The starting design is a helical minibinder of 89 residues, modelled against the bacterial Cys-tRNA(Pro)/Cys-tRNA(Cys) deacylase.

Starting design: MERLRREAERLAKEAHDILMEILPDPGPREVYVKLAYLIRKAYKARTDPRARREFRRLYRQMARKHGEEGRRAMELARAIAEVFAKMRQ

Target: MKKKKVIKTNAVRMVEQAKIPYVIHEYDVDTAHLDALHAADGMGIPVEEVYKTIVLTGDRTGHLVACIAAHKELDLKQVAKISGNKRVELLSLDQLEPLTGYVRGGCSPIGMKKKFPTFIEESAMHHKTIRISAGKRGLQMELAPKDLQKMTEATLFNNASHEEIDE

The binder's second helix supplies most of the interface, setting Glu30 against target Lys52 and Val33 against target Val47, Val50 and Ala70. Its first helix lies along target Ala32 to Leu37, its fourth reaches target Asp41, and loop residue Pro24 rests on target Leu90. All structures and effects here are computed predictions, plausible but untested by experiment. Each design is compared with the baseline, the best so far.

What do p.Asp25Leu and p.Arg60Met do to the binder? The pair is predicted to be neutral. Asp25 only grazes target Thr53, Leu93 and Arg104, as Arg60 does target Asp166 and Glu167. Neither replacement holds a lasting contact, and the baseline stays.

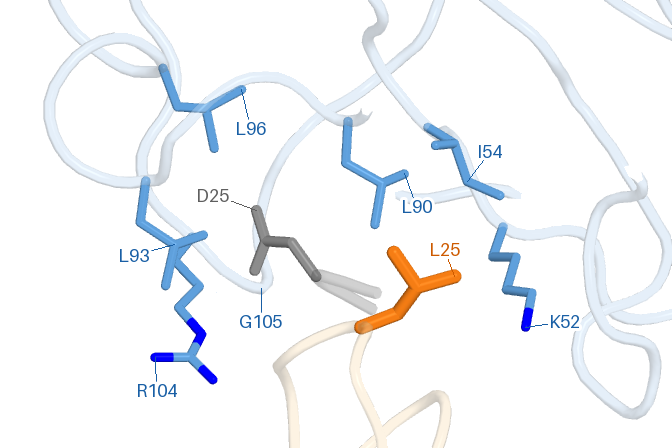
The p.Asp25Leu swap near target Leu93 and Arg104, with the old side chain gray, the new one orange and target residues blue. The close-ups each come from a single predicted structure, whose polar contacts are dashed; only those that persist from model to model count as bonds in the text.

How do p.Asp25Phe and p.Arg60Asn fare? The prediction is neutral, so neither is kept. Phe25 settles into a hydrophobic target patch that includes Ile54, Val55, Leu90 and Leu93, while Asn60 stays clear. The contacts do not explain why this added packing brings no gain.

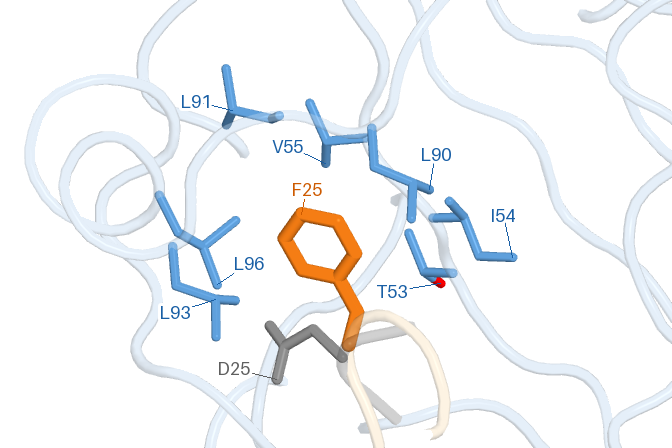
The p.Asp25Phe swap with target Ile54, Val55, Leu90 and Leu93.

What follows from p.Glu9Ile and p.Lys13Glu in the first helix? They are predicted to be neutral and are set aside. Position 9 still meets target Leu34 and Leu37, and position 13 still meets target His33, suggesting that these contacts depend little on charge.

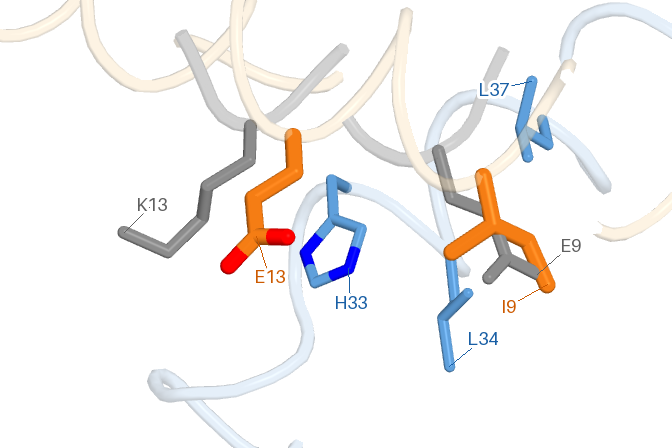
The p.Glu9Ile and p.Lys13Glu swaps with target His33, Leu34 and Leu37.

What about p.Lys34Ser in the second helix? A neutral effect is predicted, and lysine stays. Lys34 leans on target His71 and hydrogen-bonds to its backbone, whereas serine bonds to the backbone of target Ala70. One bond may stand in for the other.

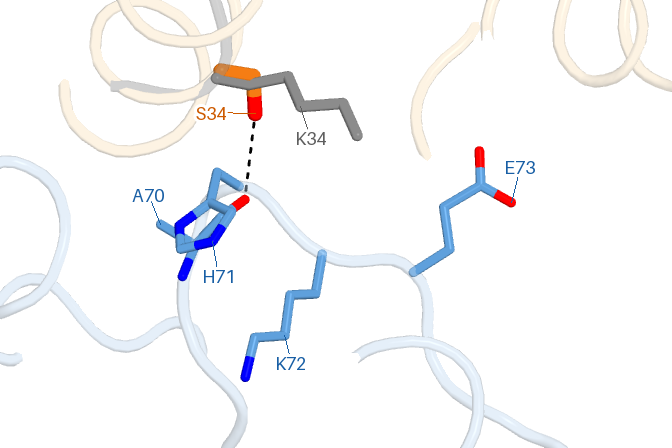
The p.Lys34Ser swap with target Ala70 and His71.

How does the binder respond to p.Pro24Tyr and p.Asp25Gln in its loop? This design is predicted to be beneficial and becomes the baseline. Where proline meets only target Leu90, tyrosine also reaches target Ile54 and Leu93 and hydrogen-bonds to the Leu91 backbone. The longer, uncharged Gln25 bonds to target Lys52, and binder Arg29 gains a salt bridge with target Asp35. The loop looks better anchored, though this design cannot divide the credit.

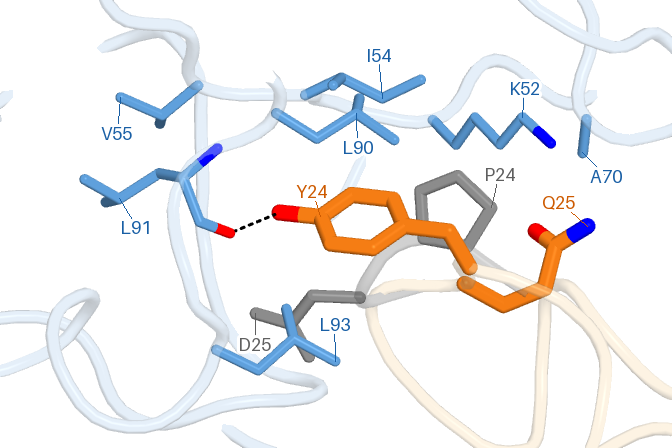
The p.Pro24Tyr and p.Asp25Gln swaps with target Lys52, Ile54, Leu90 and Leu91.

What happens with p.Lys34Arg and p.Arg40Met? Together they are predicted to be deleterious and are dropped. Arg34 trades the backbone bond to target His71 for a salt bridge with target Glu73, but approaches the positive target Lys52. Met40 keeps contact with target Ala40 yet loses arginine's bridge to target Glu48. Either change could be responsible.

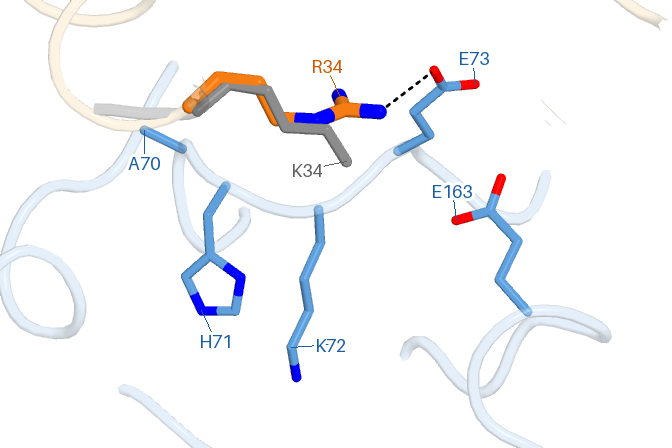
The p.Lys34Arg swap with target His71 and Glu73.

Where do p.Glu9Val and p.Tyr37Ser lead? The predicted effect is deleterious, leaving the baseline in place. Val9 retains the contacts with target Leu34 and Leu37, but Ser37 scarcely reaches target His71, on which the tyrosine rests. Binder Arg29 also loses its hydrogen bond to target Gln140. Since position 9 appears to tolerate isoleucine, the missing ring is the likelier cause.

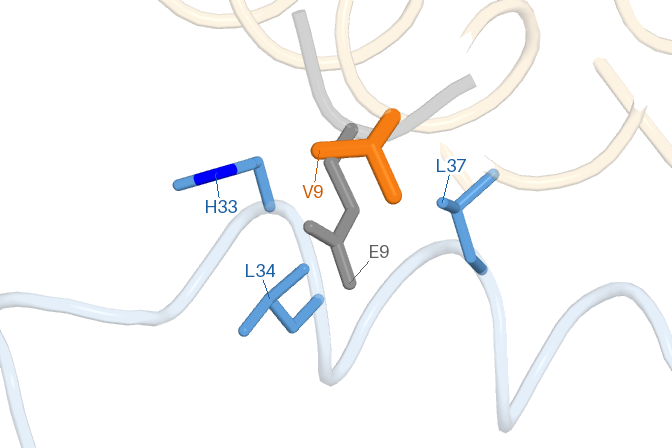
The p.Glu9Val swap with target Leu34 and Leu37.

How do p.Gln61Arg and p.Arg88Phe compare with the baseline? They are predicted to be deleterious and are not kept. Arg61 turns a glancing contact with target Glu163 into a salt bridge, while Phe88 gives up the bridge to target Asp41. That may be a poor exchange, but neither swap is tested alone.

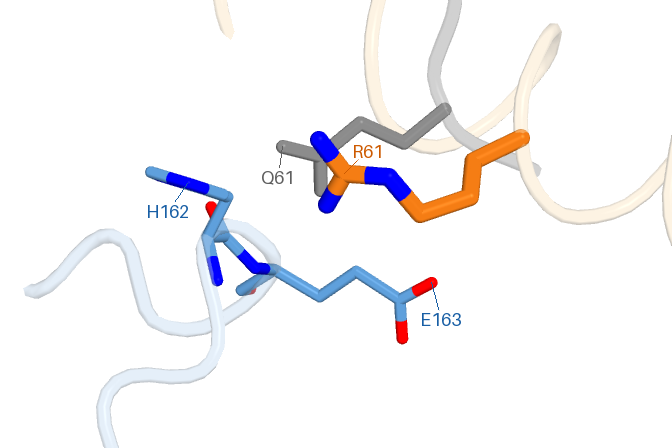
The p.Gln61Arg swap with target His162 and Glu163.

What is the effect of p.Glu30Arg with p.Arg88Val? The prediction is strongly deleterious, and both are discarded. Arg30 still lies against target Lys52 and Ala70, but now puts a positive charge beside the lysine. Val88 also loses the bridge to target Asp41, giving two possible causes.

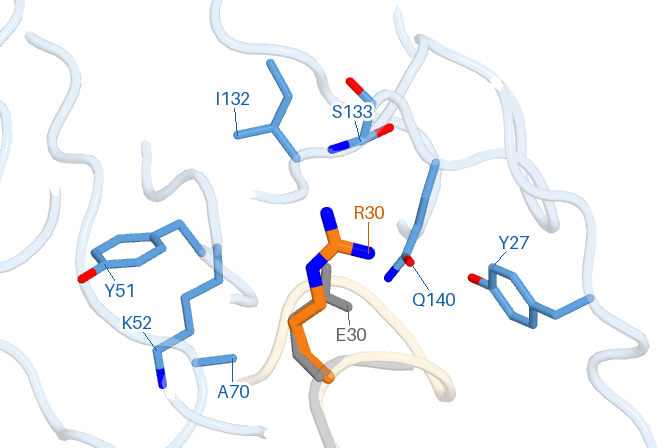
The p.Glu30Arg swap with target Lys52, Ala70 and Gln140.

And p.Glu30Arg by itself? It is predicted to be strongly deleterious even with Arg88 intact, so glutamate stays. Arg30 remains against target Lys52 but leaves Ala70, and binder Arg29 loses its links to target Asp35 and Gln140. The charge reversal, perhaps with the extra length, appears to unsettle this region.

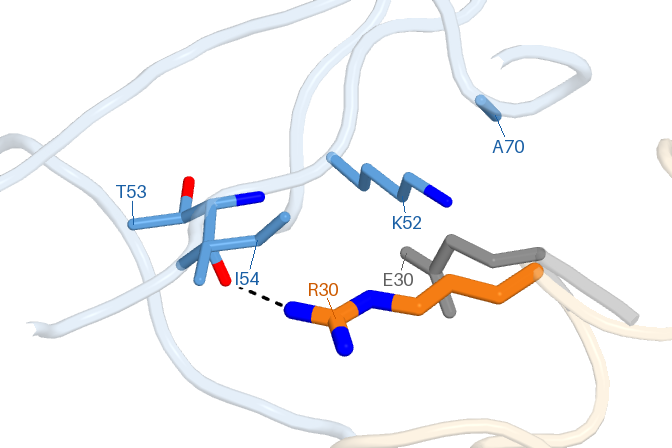
The p.Glu30Arg swap with target Lys52, Thr53, Ile54 and Ala70.

What comes of p.Val33Trp and p.Leu58Lys? A strongly deleterious effect is predicted, and the baseline holds. Trp33 keeps valine's contacts with target Val47 and Val50, but leaves target Ala70 for Ala39 and Ile45. Lys58 merely brushes a largely acidic target surface that leucine does not engage. Tryptophan may be too large for the site, although losing the leucine could also disturb the binder's fold.

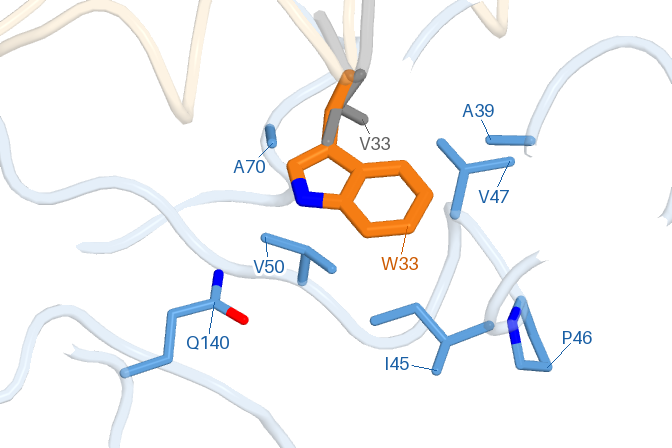
The p.Val33Trp swap with target Ile45, Val47, Val50 and Ala70.

How does a design with p.Glu30Trp and p.Ala36Leu perform? It is predicted to be deleterious and goes no further. Trp30 removes the negative charge beside target Lys52 and shifts from Ala70 toward Thr53 and Ile54. Binder Leu36 exchanges target Ala39 for Val47. Contacts elsewhere fall away, including the bridge from binder Arg29 to target Asp35, so the added bulk may displace the helix.

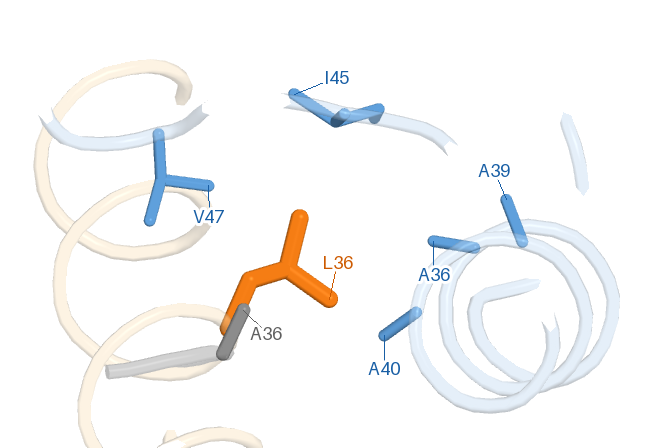
The p.Ala36Leu swap with target Ala36, Ala39, Ala40 and Val47.

What does p.Tyr32Ser do? This single swap is predicted to be strongly beneficial and enters the baseline. Tyrosine lies across target Ala32, Asp35 and Ala36, whereas serine keeps the Ala36 contact and hydrogen-bonds to the Ala32 backbone. Binder Pro28 now reaches target Tyr27, and Arg29 reaches target Ile45, though its bond to Gln140 goes. The smaller side chain probably lets the helices sit closer.

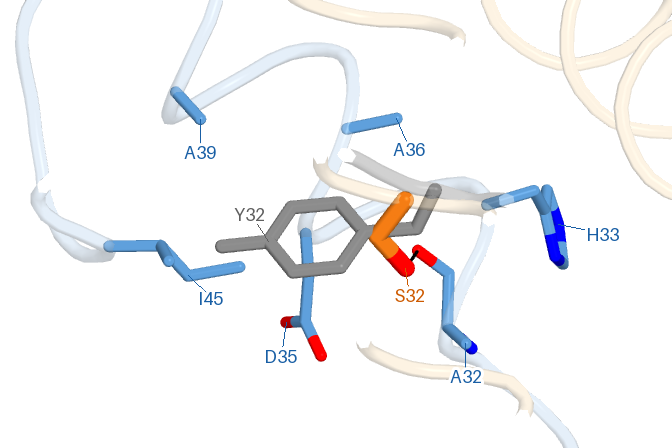
The p.Tyr32Ser swap with target Ala32, Asp35 and Ala36.

What results from p.Tyr24Ile and p.Arg88Asn? They are predicted to be neutral, so the baseline is unchanged. Ile24 keeps target Ile54 and Leu90 but loses Leu93 and the backbone bond to Leu91, while Asn88 forfeits the bridge to target Asp41. Neither the tyrosine nor that bridge seems essential, which cautions against blaming the bridge for the earlier p.Arg88Phe result.

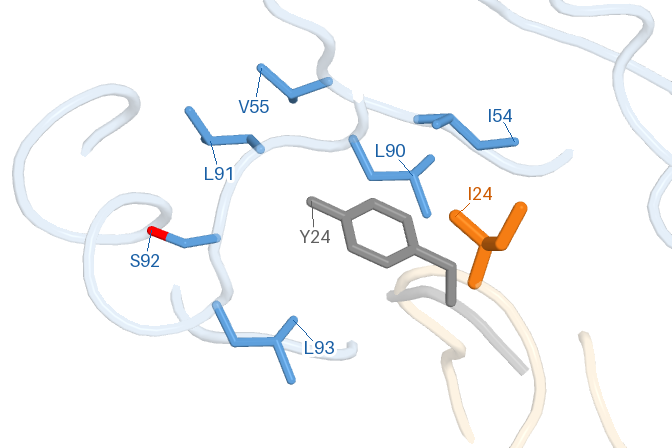
The p.Tyr24Ile swap with target Ile54, Leu90, Leu91 and Leu93.

How do p.Tyr24Pro and p.Arg29Ile work out? The pair is predicted to be beneficial, and both are carried forward. Proline gives up tyrosine's contacts except target Leu90, but binder Gln25 takes over target Ile54 and the Leu91 backbone bond. Ile29 stays against target Tyr27 and Gln140, shedding both the bridge to target Asp35 and a positive charge near target Arg131. Relief of that repulsion may contribute, as may the rearranged loop.

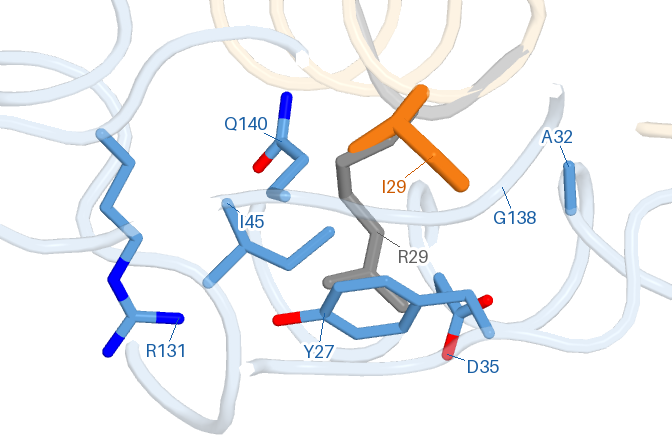
The p.Arg29Ile swap with target Tyr27, Asp35, Arg131 and Gln140.

What about p.Pro24Val with p.Glu30Leu? These swaps are predicted to be deleterious, and neither is adopted. Val24 trades contact with target Leu90 for a bond from its own backbone to target Arg104. Leu30 still meets target Lys52 but loses Ala70 and glutamate's hydrogen bond to target Gln140. This fits a preference for glutamate, though the loop swap may share the blame.

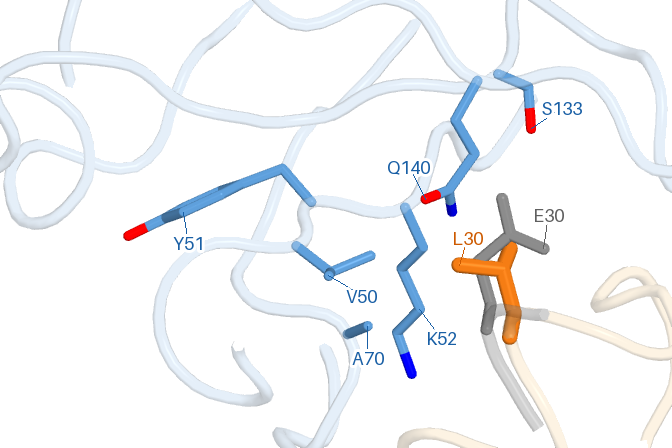
The p.Glu30Leu swap with target Lys52, Ala70 and Gln140.

The best design overall carries p.Asp25Gln, p.Arg29Ile and p.Tyr32Ser. Together they are predicted to be strongly beneficial relative to the start, and the interface is modelled with confidence.

Best design: MERLRREAERLAKEAHDILMEILPQPGPIEVSVKLAYLIRKAYKARTDPRARREFRRLYRQMARKHGEEGRRAMELARAIAEVFAKMRQ

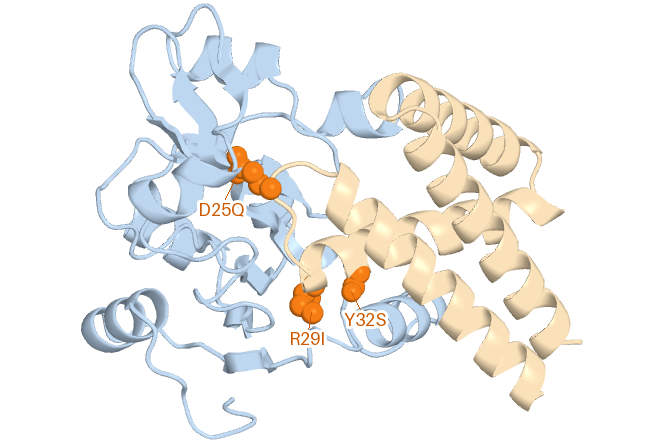
The whole final complex, with the target pale blue, the binder pale orange and side chains that differ from the start as orange spheres.

For this target, the predictions favor a closely seated second helix. The clearest evidence supports a small hydrogen-bonding serine at binder position 32, facing the target Ala32 backbone, and glutamate at 30, beside target Lys52 and Gln140. Paired swaps suggest hydrophobic isoleucine at 29, compact valine and alanine at 33 and 36, tyrosine at 37 against target His71, and arginine at 40 near target Glu48. In the loop, the favored pairing is Pro24 with Gln25, which bonds to the backbones of target Val55 and Leu91.

The first helix and binder Phe84 complete the interface around target Leu37, while binder positions 9, 13, 34 and 88 appear to tolerate some variation. The predictions argue against a positive charge at position 30 and, less firmly, hydrophobic residues there. They also disfavor bulk at 32, and probably at 33 and 36.